# Variants of a minibinder against Halobacteriovorax endonuclease I

Target, endonuclease I from Halobacteriovorax (possibly a single domain of it): MKYLILTLACSLFTLSSIHASTPNCEKLWDKFNETKTLSAKYKRVMGNCDREAIMIIGSIAKKASSVSYKDAKKRMFKTLDNRNGRVCSVYSDHCLQTRKVPNHREMNAEHTWPKSRGADRKPAISDLHHLFPCNSEVNSIRSSHPFCEVRDVEWTNGMSSMGTGGGRGKCFEPPHEHKGNVARSMMYFSIRYNKKIDSRQENFFRKWHKEDPVDQMEIDRNNAISRFQRNTNPFIDHPELVDFIADF

Starting minibinder, 93 residues: MKGLSKETREYLQEIKDVSEFFKEETIEQPENAKEIAGGVIRGVKYLLRLLPKEVAKYFEAPLQDLIEKAGSSAEAVIEAINKIIKTAKELLS

The site on the target centres on a loop containing Met46, Gly47 and Asn48. Nearby helices add Glu26, Trp29, Asp30 and Asn33, the basic pair Lys43 and Arg44, and a stretch from Arg51 to Ser59 that includes the hydrophobic Met55 and Ile56. The binder meets this surface with its helices 1 and 2.

All structures and binding outcomes here are computational estimates, and none has been measured. Each trial makes one or more swaps in the incumbent, the best design so far, and is judged against it.

## 1. F21L

F21L, in binder helix 1, is predicted to be harmful. Phe21 lies against the target's Arg44, Ile56 and Ser59, while leucine keeps Ile56 and Ser59 but loses Arg44. The smaller side chain probably covers this patch less fully than the ring does. The starting design remains the incumbent.

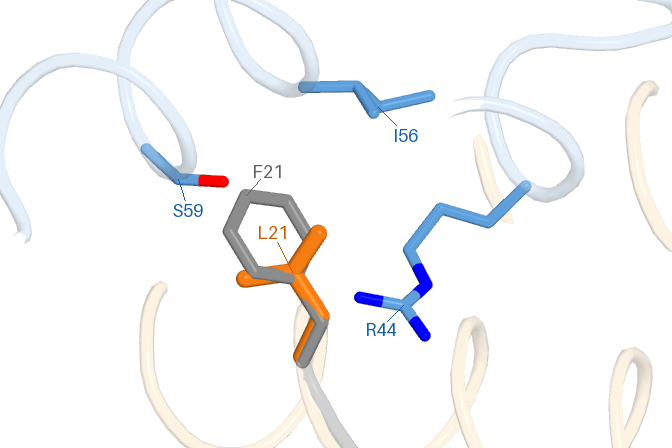
F21L, with the old side chain in gray laid onto the new pose, the new one in orange, and target Arg44, Ile56 and Ser59 in blue. The close-ups each come from a single predicted structure, whose polar contacts are dashed; only those that persist from model to model count as bonds in the text.

## 2. Y46S

With Y46S, in helix 2, predicted binding is far weaker. The binder's Tyr46 nestles among target Glu26, Trp29, Met46 and Gly47, and hydrogen-bonds to Asp30 and Asn33. The serine variant cannot be placed reliably on the target, so its contacts are unknown. Serine keeps a hydroxyl but presumably lacks the reach and surface that the ring provides. Tyr46 stays.

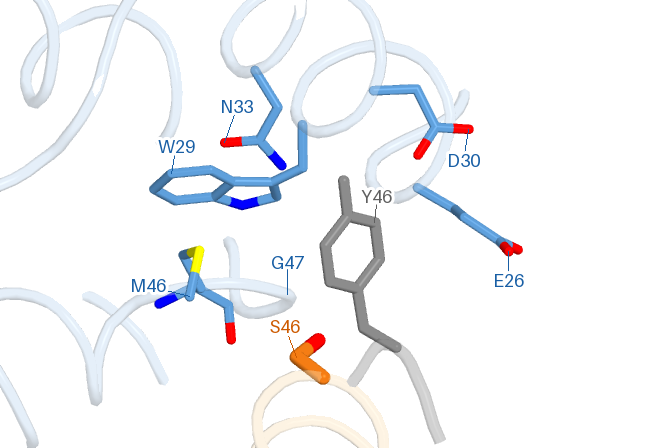
Y46S, shown with target Glu26, Trp29, Asp30, Asn33, Met46 and Gly47.

## 3. R49K

R49K, in helix 2, outperforms the incumbent in silico. Lysine does what arginine does here, resting against target Glu26 and forming salt bridges with Glu26 and Asp30, so the local contacts do not explain the gain.

Elsewhere, binder Glu10 gains a salt bridge to target Lys43, and binder Phe22 and Glu25 meet target Glu52 and Met55, respectively. The interface may settle better as a whole. R49K is carried forward.

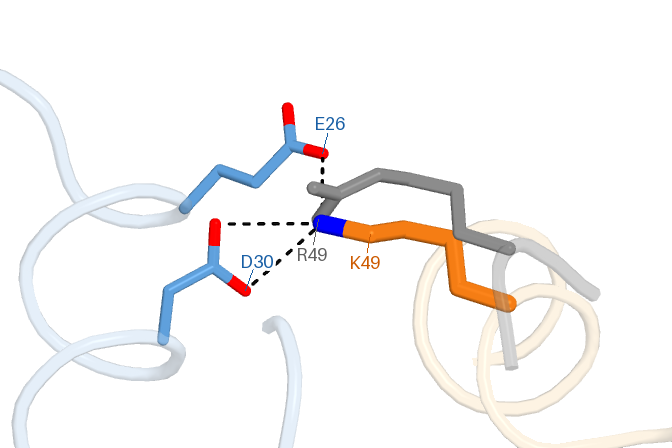
R49K beside target Glu26 and Asp30.

## 4. V18W

The helix 1 swap V18W is predicted to be very harmful. Val18 sits against target Arg44, and with tryptophan in its place no dependable bound arrangement emerges. A likely reason is that the indole is too bulky for the space between the helix and the target. The incumbent is unchanged.

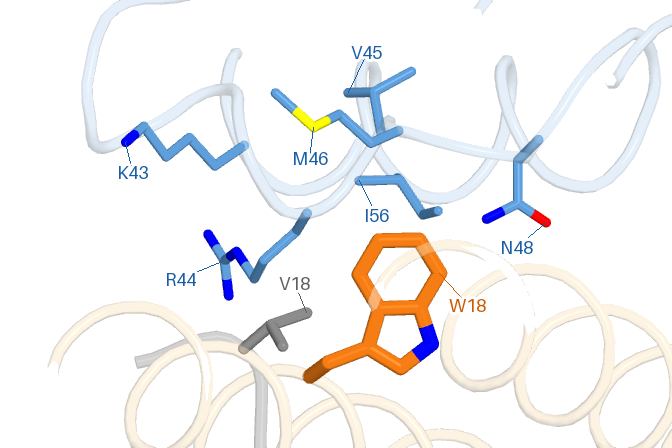
V18W among target Lys43, Arg44, Val45, Met46, Asn48 and Ile56.

## 5. G39A

G39A, in helix 2, underperforms in silico. The backbone of either residue hydrogen-bonds to target Asn48, but alanine also touches target Glu52, and the binder shifts. Binder Glu10 loses its salt bridge to target Lys43, and binder Glu14 its hydrogen bond to the backbone of target Arg44. Binder Phe21 trades target Met55 for Arg44, while binder Glu35 picks up Met55.

The added methyl seems to displace a closely fitted helix, costing more than the new contacts return. Gly39 is kept.

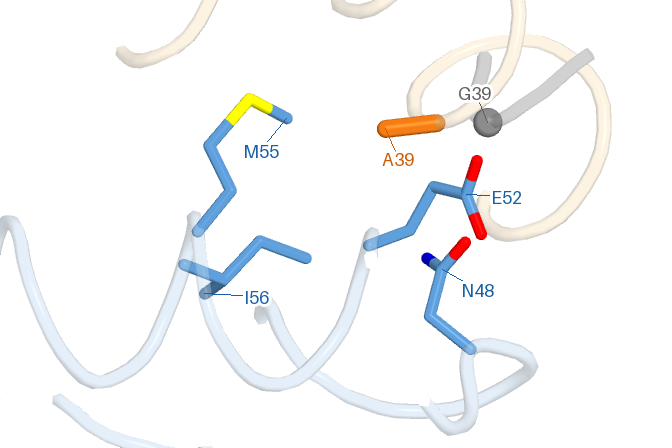
G39A with target Asn48, Glu52, Met55 and Ile56.

## 6. L47I

L47I, in helix 2, is predicted to be harmless, with no clear gain either. Leu47 leans on target Met46, whereas isoleucine only grazes it, and binder Leu50 loses its own contact with that methionine. These particular contacts apparently contribute little. The incumbent stays as it is.

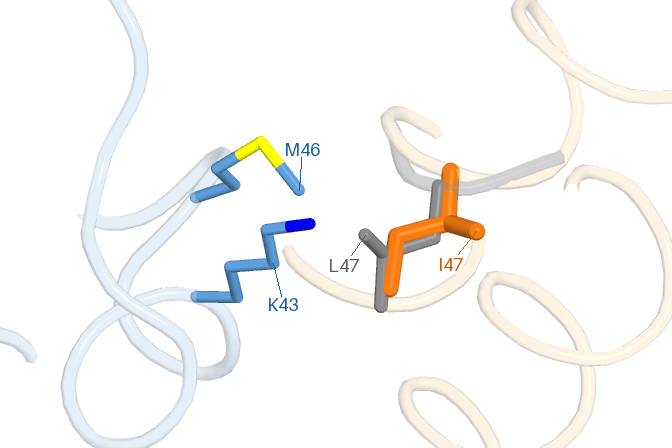
L47I near target Lys43 and Met46.

## 7. L47F

Predicted binding is stronger with L47F. Phenylalanine keeps leucine's contact with target Met46 and extends to Arg44. A broad ring plausibly suits both the methionine and the nonpolar stem of the arginine. The gain comes even though binder Glu14 loses its hydrogen bond to the target's Arg44 backbone and binder Leu50 parts from Met46. Phe47 joins Lys49 in the incumbent.

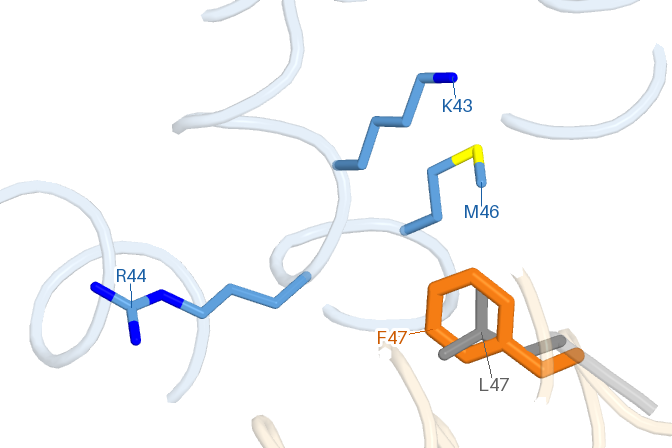
L47F alongside target Lys43, Arg44 and Met46.

## 8. E35Q

E35Q, in helix 2, is predicted to be helpful. Glu35 forms a salt bridge with target Arg51 but also sits close to the negative charge of target Glu52. Glutamine touches and hydrogen-bonds to both. The neutral amide probably relieves the repulsion while still serving a mixed-charge patch, which would more than repay the lost salt bridge. The swap is retained.

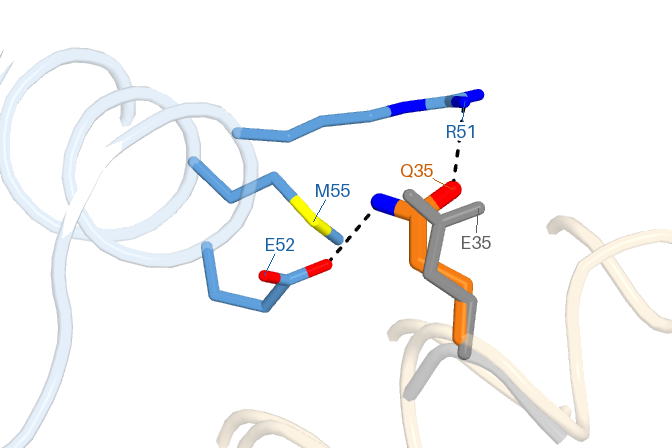
E35Q with target Arg51, Glu52 and Met55.

## 9. F21N

F21N underperforms by a wide margin in silico. In the incumbent, Phe21 covers target Met55, Ile56 and Ser59, while asparagine leaves them and merely brushes Arg44. The penalty is larger than for leucine in trial 1, which suggests that this patch depends on nonpolar character as well as size. The swap is dropped.

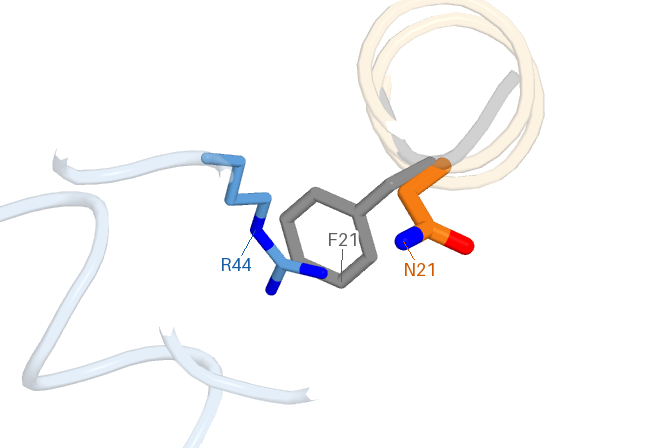
F21N beside target Arg44, with the old binder laid onto the new pose.

## 10. Y46K

Y46K makes predicted binding much weaker. Tyr46 fits against target Glu26, Trp29, Met46 and Gly47, with hydrogen bonds to Asp30, Asn33 and the backbone of Trp29 and Asp30. The lysine variant yields no trustworthy model of the complex.

Although acidic target residues are close by, a positive charge appears to be no substitute for a rigid ring tipped with a hydroxyl. Serine in trial 2 also lacks that combination. The incumbent keeps its tyrosine.

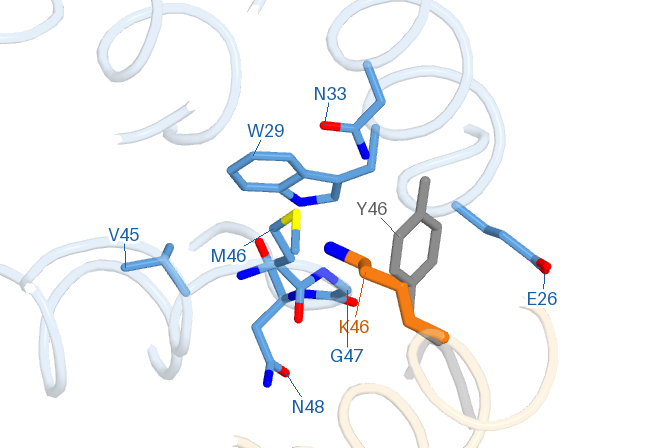
Y46K laid onto the earlier design's pose, with target Glu26, Trp29, Asn33 and Val45 through Asn48.

## 11. V18T, F22Y and G39A

Together, V18T, F22Y and G39A are predicted to be very harmful. In helix 1, Thr18 keeps valine's contact with target Arg44. Phe22 spans target Glu52, Met55 and Ile56, of which Tyr22 keeps only Ile56 while adding a hydrogen bond to the Arg44 backbone. Ala39 again retains the backbone bond to target Asn48 and touches Glu52.

Binder Phe47 gains target Lys43, but binder Phe21 loses target Ile56 and binder Gln35 loses its hold on target Glu52. G39A is unfavorable alone in trial 5 and may contribute, though the share of each swap cannot be separated here. None is carried forward.

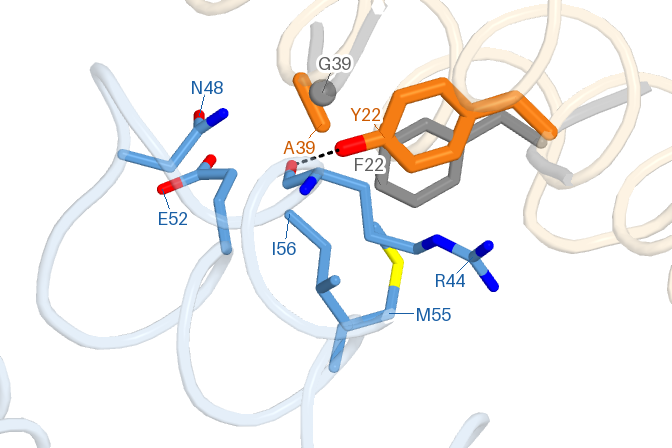
F22Y and G39A with target Arg44, Asn48, Glu52, Met55 and Ile56, the old binder laid onto the new pose.

## 12. F47L

Predicted binding is weaker with F47L. Phe47 rests on target Arg44 and Met46, whereas leucine makes only glancing contact with Lys43 and Met46. This reversal of trial 7 supports the value of the ring, now with Gln35 present in the binder. Phe47 stays.

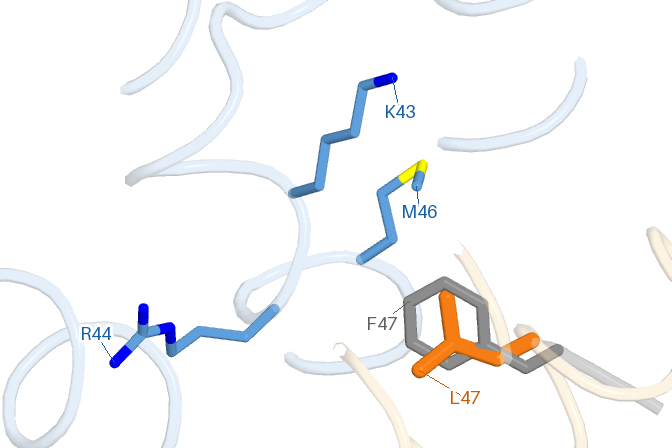
F47L near target Lys43, Arg44 and Met46.

## 13. V18A

V18A underperforms the incumbent in silico. Alanine hardly reaches target Arg44, which valine contacts, and binder Phe22 loses target Met55. Taken with the tryptophan of trial 4, this suggests a space suited to a medium-sized side chain. Val18 is kept.

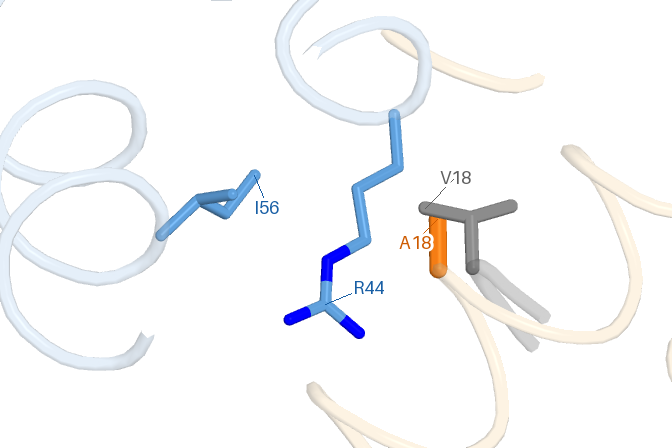
V18A with target Arg44 and Ile56.

## 14. E14A, F21L and L48M

The combination of E14A, F21L and L48M is predicted to be helpful. In helix 1, Glu14 touches target Lys43, and Ala14 meets both Lys43 and Arg44. Leu21 keeps target Ile56 and Ser59 but gives up Met55. At binder position 48, in helix 2, neither leucine nor methionine touches the target consistently.

Binder Glu10 now lies against target Ala40 and Lys43, and binder Tyr11 against Lys43. Meanwhile, binder Val18, Gln35 and Ile36 lose their packing with target Arg44, Glu52 and Met55, respectively.

A smaller residue at position 14 may let the early part of helix 1 sit closer, but no single swap can take the credit. F21L is unfavorable alone in trial 1, so it may simply be tolerated here. All three swaps enter the incumbent.

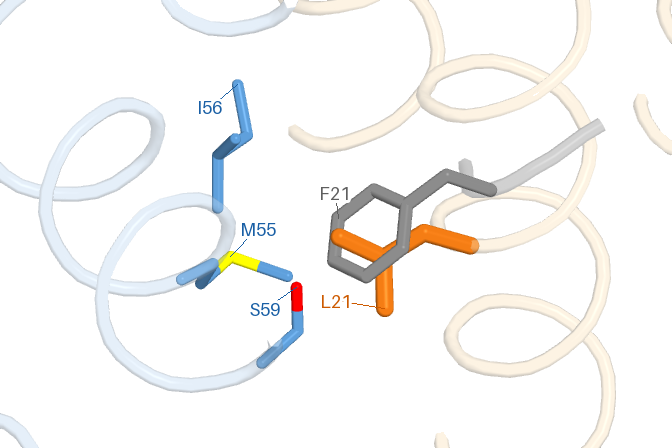
F21L beside target Met55, Ile56 and Ser59.

## The final design

The best design of the series: MKGLSKETREYLQAIKDVSELFKEETIEQPENAKQIAGGVIRGVKYFMKLLPKEVAKYFEAPLQDLIEKAGSSAEAVIEAINKIIKTAKELLS

It carries E14A, F21L, E35Q, L47F, L48M and R49K. It far outperforms the starting design in silico, and its interface is modelled with confidence.

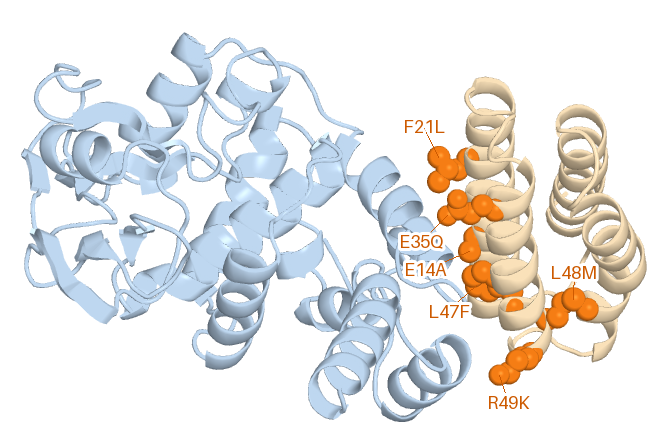
The final complex, with the target in pale blue, the binder in pale orange, and side chains that differ from the start as orange spheres.

## What this target wants from a binder

On binder helix 2, the predictions favor tyrosine at position 46, where it combines packing around target Trp29 and Met46 with hydrogen bonds to Asp30 and Asn33. They favor phenylalanine at 47, against target Arg44 and Met46, and glycine at 39, where the backbone bonds to target Asn48. Charge is best matched to the whole neighborhood: lysine at 49 suits the target's acidic Glu26 and Asp30, while neutral glutamine at 35 suits its mixed pair, Arg51 and Glu52.

On helix 1, the predictions favor nonpolar side chains facing the target's Met55 and Ile56 region. That means a medium-sized valine at 18 and phenylalanine at 21, or leucine there when accompanied by Ala14 and Met48. Binder Phe22 covers the same patch, though it is never varied alone.

The changes to avoid, by these predictions, are serine or lysine at binder position 46, a very bulky or very small residue at 18, a short polar one at 21, and even an added methyl at 39.